The target is the bacillithiol system redox-active protein YtxJ from Flavobacteriales: MENWRTLNTIEGIDAIIEASNHKPQIIFKHSTTCGISANAHHKLENDFSELEGKVDFYYLDLLANRPISNAVADKTGVLHQSPQIILLKNGEVAYTVTHLAINPTKIAEHL

The starting binder is a 113-residue nanobody: DVQLQASGGGSVQAGGSLRLSCVASQNIFSFQSMGWYRQVPGSQRERVALIQRDRIFYAGSVEGRFTISRDNAKNSIYLQMNNLKPEDSAVYYCRALLSIAYWGQGTQVTVSS

Computed backbone of the complex, before any changes:
């Protein structure tokens, strides 16, 4: 997705939290070997217009970035799941959802 | 809807202790995390302590002086604050996370030198 950024550093997590004070930030945890993750990825791709222009969207590849994923859980207080959406606003978690409940329209309701 | 009631704030002299309490309106086993945050006027809210399952995290500035704990039977978390410093003066908030974050009313802590 052309509007999806990559989260692959610890420093990137702190930058995302800070940026959430100015614009909503989304972290999407995804596993390339998981069918449920692939389903969530397709939903987000197909209905991304609900979020487009309204958020900075970060993709986190869990297989390549386990320490980063652990740090996200530590810093946000959101228990790790895959797939998982974490929406940040004003330095805090505004919404989080996992697995088959991931829905772009529902995410947009929390912007 | 989740409600959180924070209490236990007050005025103390530096070196003193306070214990904050936060009671949830429901069973706290289901929360992803609970924690204490603090805020001084004009600044962003700062995370002080967090319980996430069996893991506990503290801000470096309260290292060794503050202890977070929970009592599942009372649906409560606590913050024991020892060796308080004027820099610890703030409004303290408790927070619980499910799919969204819930915040308690603030409780004022004032530490005089």
């Amino acid at each position: 997705m052309e509007n999806w950024r990559t989260l692959n550093t610890i420093e990137g997590i702190d930058a995302i939290i800070e940026a959430s004070n100015h614009k909503p930030q989304i972290i999407f945890k995804h596993s390339t070997t998981c069918g449920i993750s692939a389903n969530a990825h397709h939903k987000l791709e197909n209905d991304f217009s609900e979020l487009e222009g309204k958020v900075d969207f970060y993709y986190l590849d869990l297989l390549a970035n386990r320490p980063i994923s652990n740090a996200v859980a530590d810093k946000t207080g959101v228990l790790h799941q895959s797939p998982q959406i974490i929406l940040l606003k004003n330095g805090e978690v505004a919404y989080t959802v996992t697995h088959l409940a991931i829905n772009p329209t529902k995410i947009a309701e929390h912007l | 809807d989740v409600q959180l009631q924070a209490s236990g704030g007050g005025s103390v002299q530096a070196g003193g202790s306070l214990r904050l309490s936060c009671v949830a309106s429901q069973n706290i086993f289901s929360f992803q995390s609970m924690g204490w945050y603090r805020q001084v006027p004009g600044s962003q809210r700062e995370r002080v302590a967090l319980i996430q399952r069996d893991r506990i995290f503290y801000a470096g500035s309260v290292e060794g002086r503050f202890t977070i704990s929970r009592d599942n039977a009372k649906n409560s978390i606590y913050l024991q604050m020892n060796n308080l410093k004027p820099e610890d003066s703030a409004v303290y908030y408790c927070r619980a996370l499910l799919s969204i974050a819930y915040w308690g009313q603030g409780t004022q802590v004032t530490v005089s030198s």

The site on YtxJ comprises the end of a helix (A73 to T76), the loop after it (G77 to L79) and a strand (E92 to T96). At the start, the nanobody's CDR1 meets the loop, CDR2 spans helix and loop, and CDR3 lies along the strand. Residues are numbered sequentially along each chain, without an antibody numbering scheme. All structures here are computed, and each effect on binding reflects a prediction model's assessment of the interface rather than a measurement.

What does L97N in the nanobody's CDR3 do? It is predicted to be strongly deleterious. L97 rests against the target's V78 and V93, bridging loop and strand, and with asparagine there the nanobody cannot be placed reliably. A polar amide is probably a poor partner for two valines. The starting design remains the current lead.

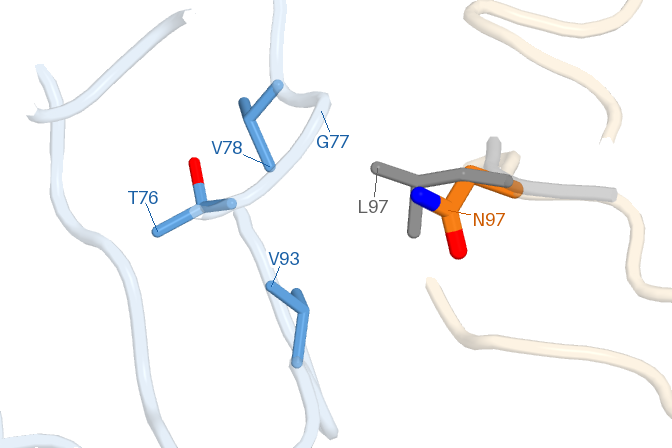
L97N is shown with target T76, G77, V78 and V93, with the old side chain in gray, the new one in orange and target residues in blue. Each close-up shows one of several predicted models, with close polar atoms joined by dashes; a bond that most other predictions lack is treated as absent in the text.

How do Q52L and F57N in CDR2 fare alongside S99T in CDR3? This mutant is expected to be a stronger binder and becomes the current lead. L52 trades a hydrogen bond to the backbone of target A73 for nonpolar contact with that residue, while staying against G77 and L79. N57 largely lets go of target D74, and T99 keeps the main-chain hydrogen bond to target T96. Leucine plausibly suits its hydrophobic patch, but no single replacement can take the credit.

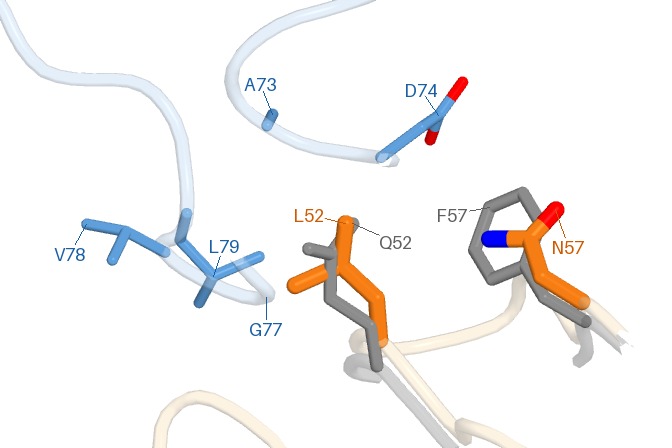
Q52L and F57N appear beside target A73, D74, G77, V78 and L79.

What about F29L in CDR1 with R53G in CDR2? The pair is predicted to be beneficial, and both are carried forward. Position 29 has no steady target contact either way, and G53 gives up most of the arginine's contact with target L79. The binder's R47 also stops resting on target K75, and its R95 loses a salt bridge to target E92. These losses do not explain the gain.

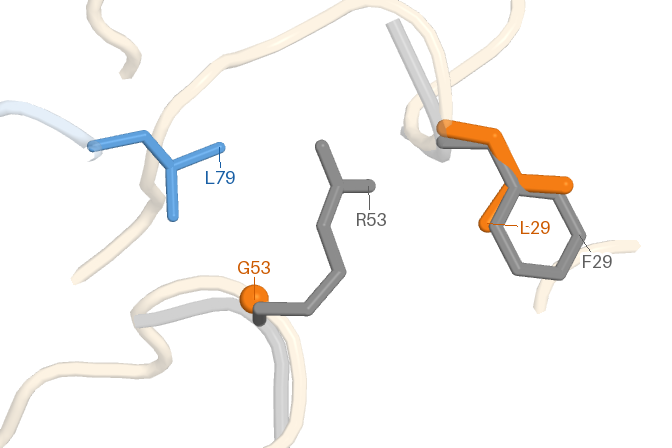
R53G and F29L are shown with target L79.

How does the binder respond to L52R in CDR2? The expectation is a much weaker binder, so leucine stays. Arginine still lies against target A73, G77 and L79, and even adds a hydrogen bond to the A73 backbone and a salt bridge to D74. The binder's R95 regains target E92 too. The cost of partly burying a charge on this nonpolar patch may outweigh the added bonds.

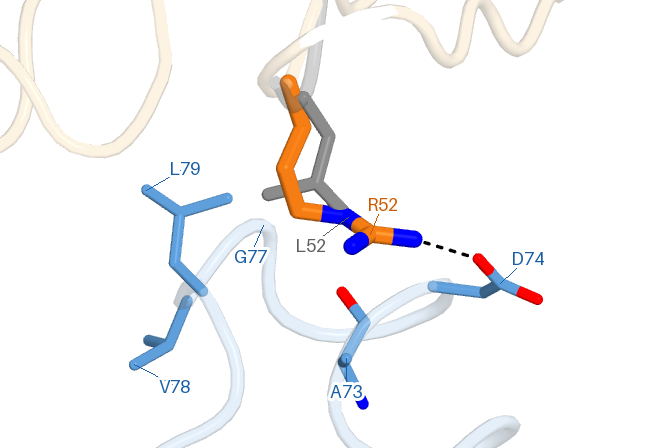
L52R is drawn among target A73, D74, G77, V78 and L79.

What happens with L50D and L52M in CDR2, plus R95Y in CDR3? Together they are predicted to be deleterious. M52 keeps the leucine's partners and adds target V78, while D50 only grazes target G77. Y95 loses the arginine's faint contacts, and framework R45 pairs with target E92. An acid at position 50, near the target's acidic D74, could be unfavorable, though the three effects cannot be separated.

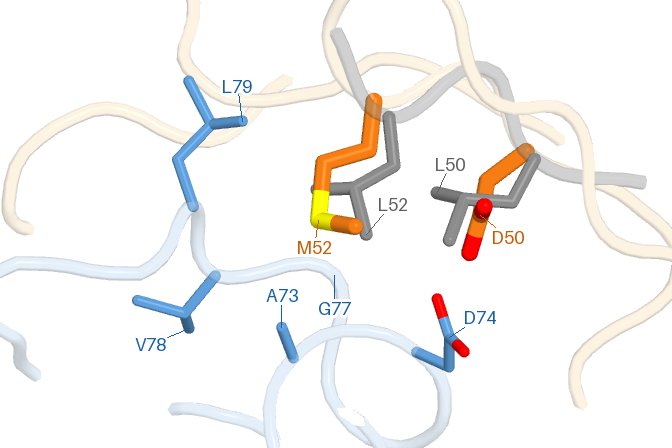
L52M and L50D appear with target A73, D74, G77, V78 and L79.

Where do S33N in CDR1 and T99W in CDR3 take the design? This mutant is expected to bind more weakly. W99 makes the same contacts as threonine, with target Y95 and T96. N33, however, loses the serine's hydrogen bond to target G77 and leans on L79 instead. The binder's Q32 also loses its hydrogen bond to target L79, and L52 and L97 slip off target A73 and V93 respectively, suggesting a wider disturbance of the fit.

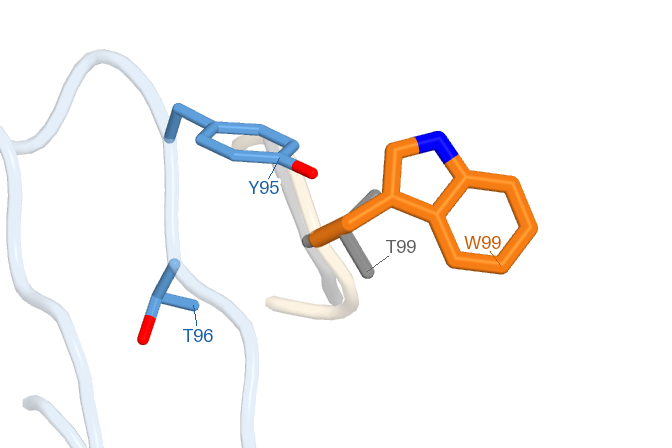
T99W is shown next to target Y95 and T96.

What comes of one replacement in each CDR, namely Q32N, I56T and T99E? The set is predicted to be neutral and is not kept. N32 preserves the hydrogen bond to the target's L79 backbone while shifting its packing to V78. Position 56 stays out of steady contact, and E99 retains target Y95 and T96. The bond to T96 uses main-chain atoms, which may be why it survives such different side chains.

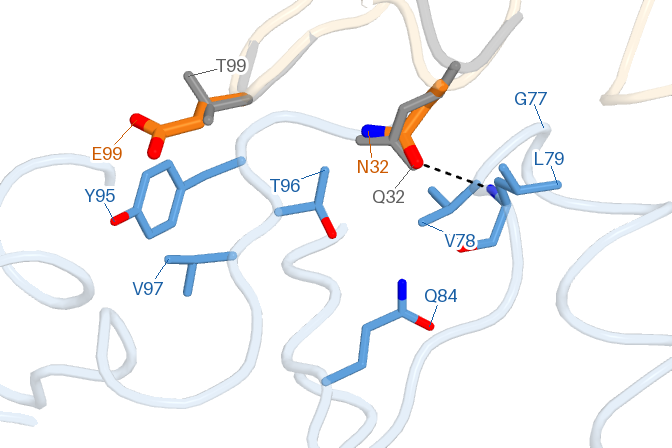
Q32N and T99E are drawn with target G77, V78, L79, Q84, Y95, T96 and V97.

What is the effect of N57K in CDR2? Predicted binding is about the same, and the current lead keeps asparagine. Lysine turns a glancing contact with target D74 into close contact and a salt bridge. The binder's R55 already pairs with that aspartate, so a second positive charge may have little to add.

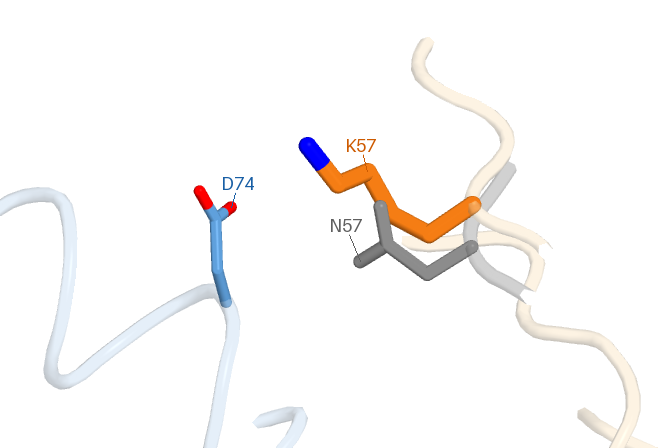
N57K appears beside target D74.

How about L50N in CDR2 with L98V and T99S in CDR3? A weaker binder is expected. Positions 50 and 98 touch the target only lightly, before and after. S99 keeps the main-chain bond to target T96 but loses contact with Y95, plausibly for lack of threonine's methyl group. That loss may contribute, and new hydrogen bonds from the binder's N57 to target D74 and from R95 to target T76 do not rescue the mutant.

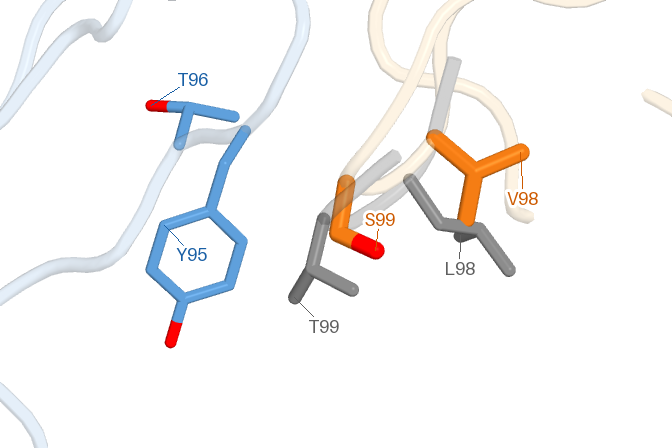
T99S and L98V are shown with target Y95 and T96.

What if Q32L in CDR1 is combined with L97N in CDR3? The combination is predicted to be highly deleterious. L32 still contacts target L79 and hydrogen-bonds to it through the main chain. N97 merely brushes target V78 and V93, and the binder's S33 no longer sits snugly against target G77. Given the result for L97N alone, losing that leucine is the likelier cause.

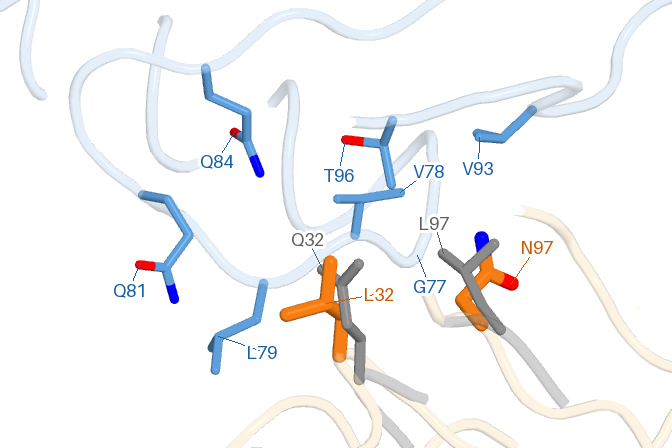
Q32L and L97N are drawn with target G77, V78, L79, Q81, Q84, V93 and T96.

What does S33T in CDR1 do by itself? It is predicted to be deleterious. Threonine keeps the hydrogen bond to the target's G77 backbone, but its packing moves from G77 to L79. The binder's R95 gains bonds to the backbone of target T76 and G77, while L97 loses target V93, as it does in the mutant carrying S33N. Anything larger than serine may alter how the nanobody sits on the loop.

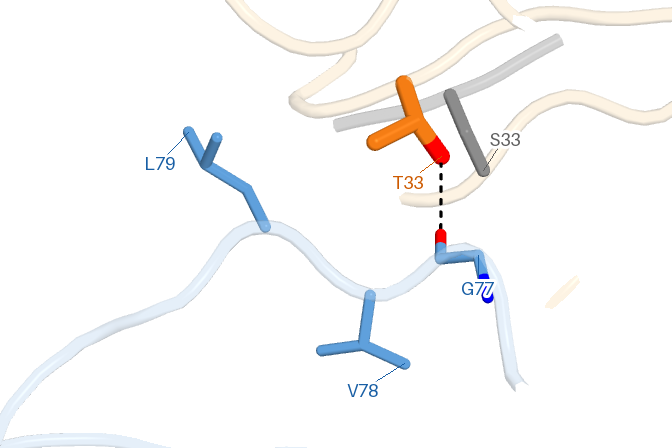
S33T appears with target G77, V78 and L79.

And S33T together with R55L in CDR2 and T99R in CDR3? This mutant is expected to be a far weaker binder. No dependable bound structure emerges, so its new contacts cannot be read. Leucine cannot reproduce R55's salt bridge to target D74, and S33T is unfavorable alone, but each replacement's share is unknown.

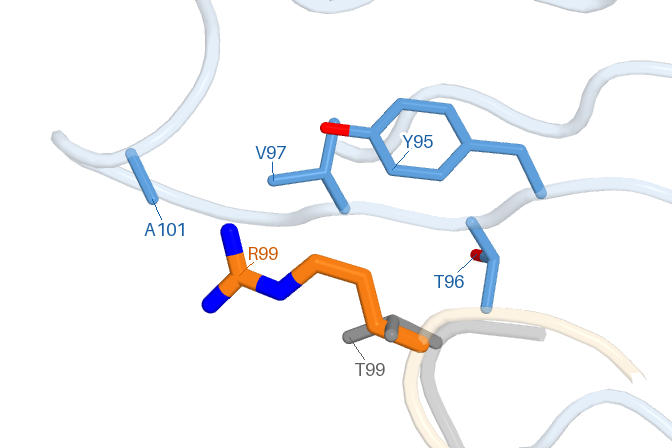
T99R is shown with the target's Y95, T96, V97 and A101.

How do Q32Y, L52R and T99R, spread over the three CDRs, perform? The prediction is strongly deleterious. In the current lead these positions hold the target's loop, helix end and strand, whereas the mutant's placement is too uncertain to interpret. L52R is costly enough alone that little can be concluded about the other two.

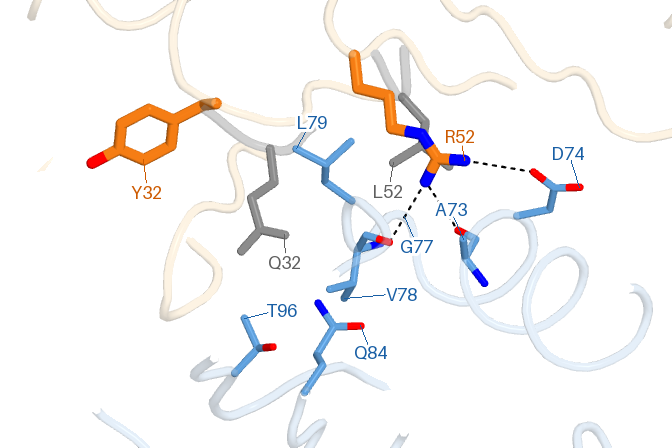
L52R and Q32Y are drawn with target A73, D74, G77, V78, L79, Q84 and T96.

What follows from L52N in CDR2 and R95Q in CDR3? Binding is expected to be much weaker. Like the original glutamine, N52 hydrogen-bonds to the target's A73 backbone and touches G77 and L79, without leucine's nonpolar contact with A73. Q95 loses the arginine's light contacts with target T76, E92 and V93. The result fits a hydrophobic preference at position 52, though removing R95 may matter as well.

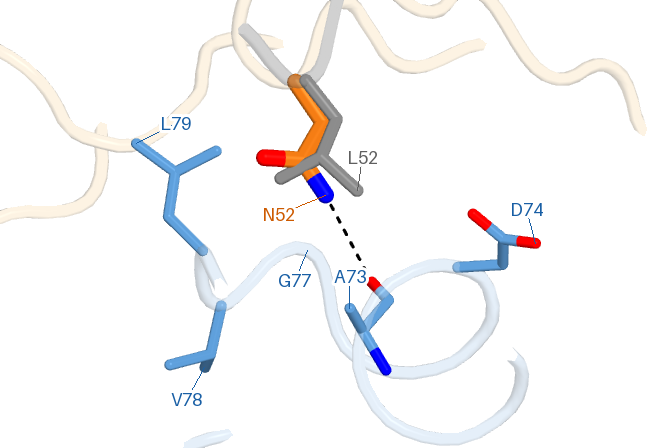
L52N appears among target A73, D74, G77, V78 and L79.

What does I100R in CDR3 bring? It is predicted to be beneficial and joins the current lead. Isoleucine only skims target A94, Y95 and H110, whereas arginine settles against A94. Elsewhere, the binder's Q32 gains contact with target V78, and R95 forms a hydrogen bond to the target's T76 backbone and a salt bridge to E92. R100 makes no salt bridge of its own, so the benefit may come from better seating of the surrounding interface.

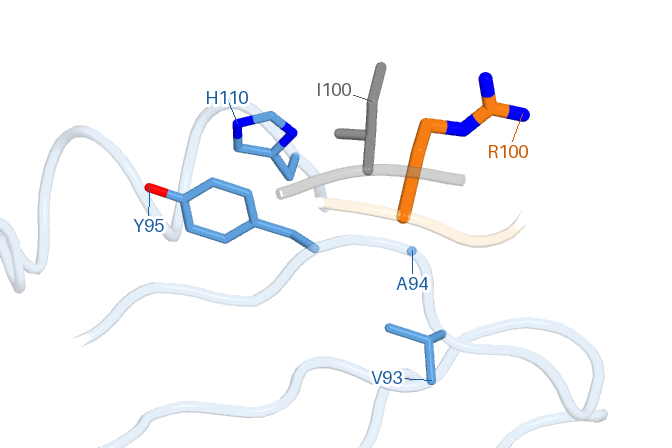
I100R is shown beside target V93, A94, Y95 and H110.

How does S33T in CDR1 combine with R95N and A101I in CDR3? The mutant is expected to bind far more weakly and is set aside. T33 keeps its contacts with target G77, and I101, like alanine, rests on target E92 and bonds to the V93 backbone. N95 loses both of the arginine's links, to target T76 and E92, and the binder's Q32 leaves target V78. Losing R95 is a plausible cause, alongside the cost already seen for S33T.

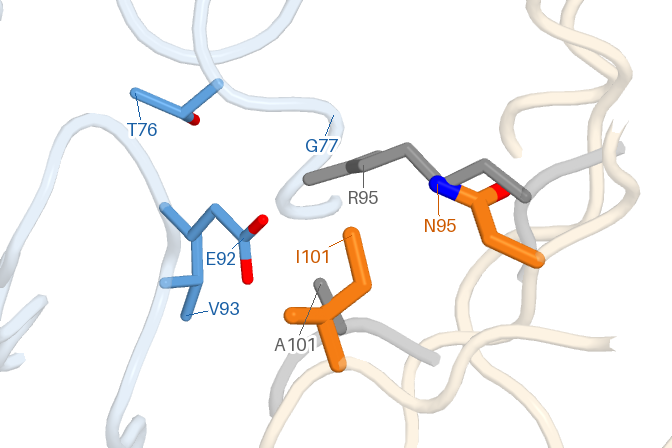
A101I and R95N are drawn with target T76, G77, E92 and V93.

The best design overall carries F29L, Q52L, R53G, F57N, S99T and I100R. Its interface is modelled with confidence, and it is expected to be a much stronger binder than the starting nanobody.

Its sequence is: DVQLQASGGGSVQAGGSLRLSCVASQNILSFQSMGWYRQVPGSQRERVALILGDRINYAGSVEGRFTISRDNAKNSIYLQMNNLKPEDSAVYYCRALLTRAYWGQGTQVTVSS

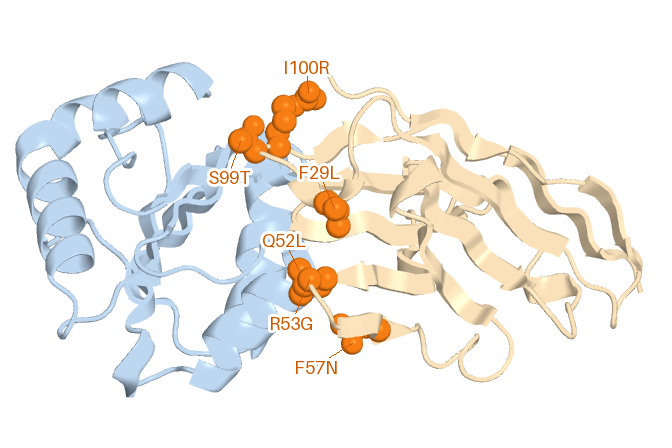
The whole final complex is shown with the target in pale blue, the binder in pale orange and the side chains that differ from the start as orange spheres.

For this target, the predictions favor two hydrophobic anchors on the binder: L52 against target A73, G77 and L79, and L97 against target V78 and V93. Around them, polar side chains bond to the target's backbone, with a small serine at 33 reaching G77, an amide at 32 reaching L79, and framework R47 reaching D74. The binder's R55 and R95 pair with target D74 and E92, and W103 also hydrogen-bonds to E92. Every mutant lacking R55 or R95 fares worse, though neither is replaced alone.

Along the target's strand, the favored design makes main-chain bonds from binder positions 99 and 101 to T96 and V93. Threonine is a reasonable choice at 99, and arginine is preferred over isoleucine at 100. The predictions argue against asparagine at 97, arginine and probably other polar residues at 52, and added bulk at 33. They also give no reason to chase extra salt bridges to target D74, least of all at the expense of a hydrophobic anchor.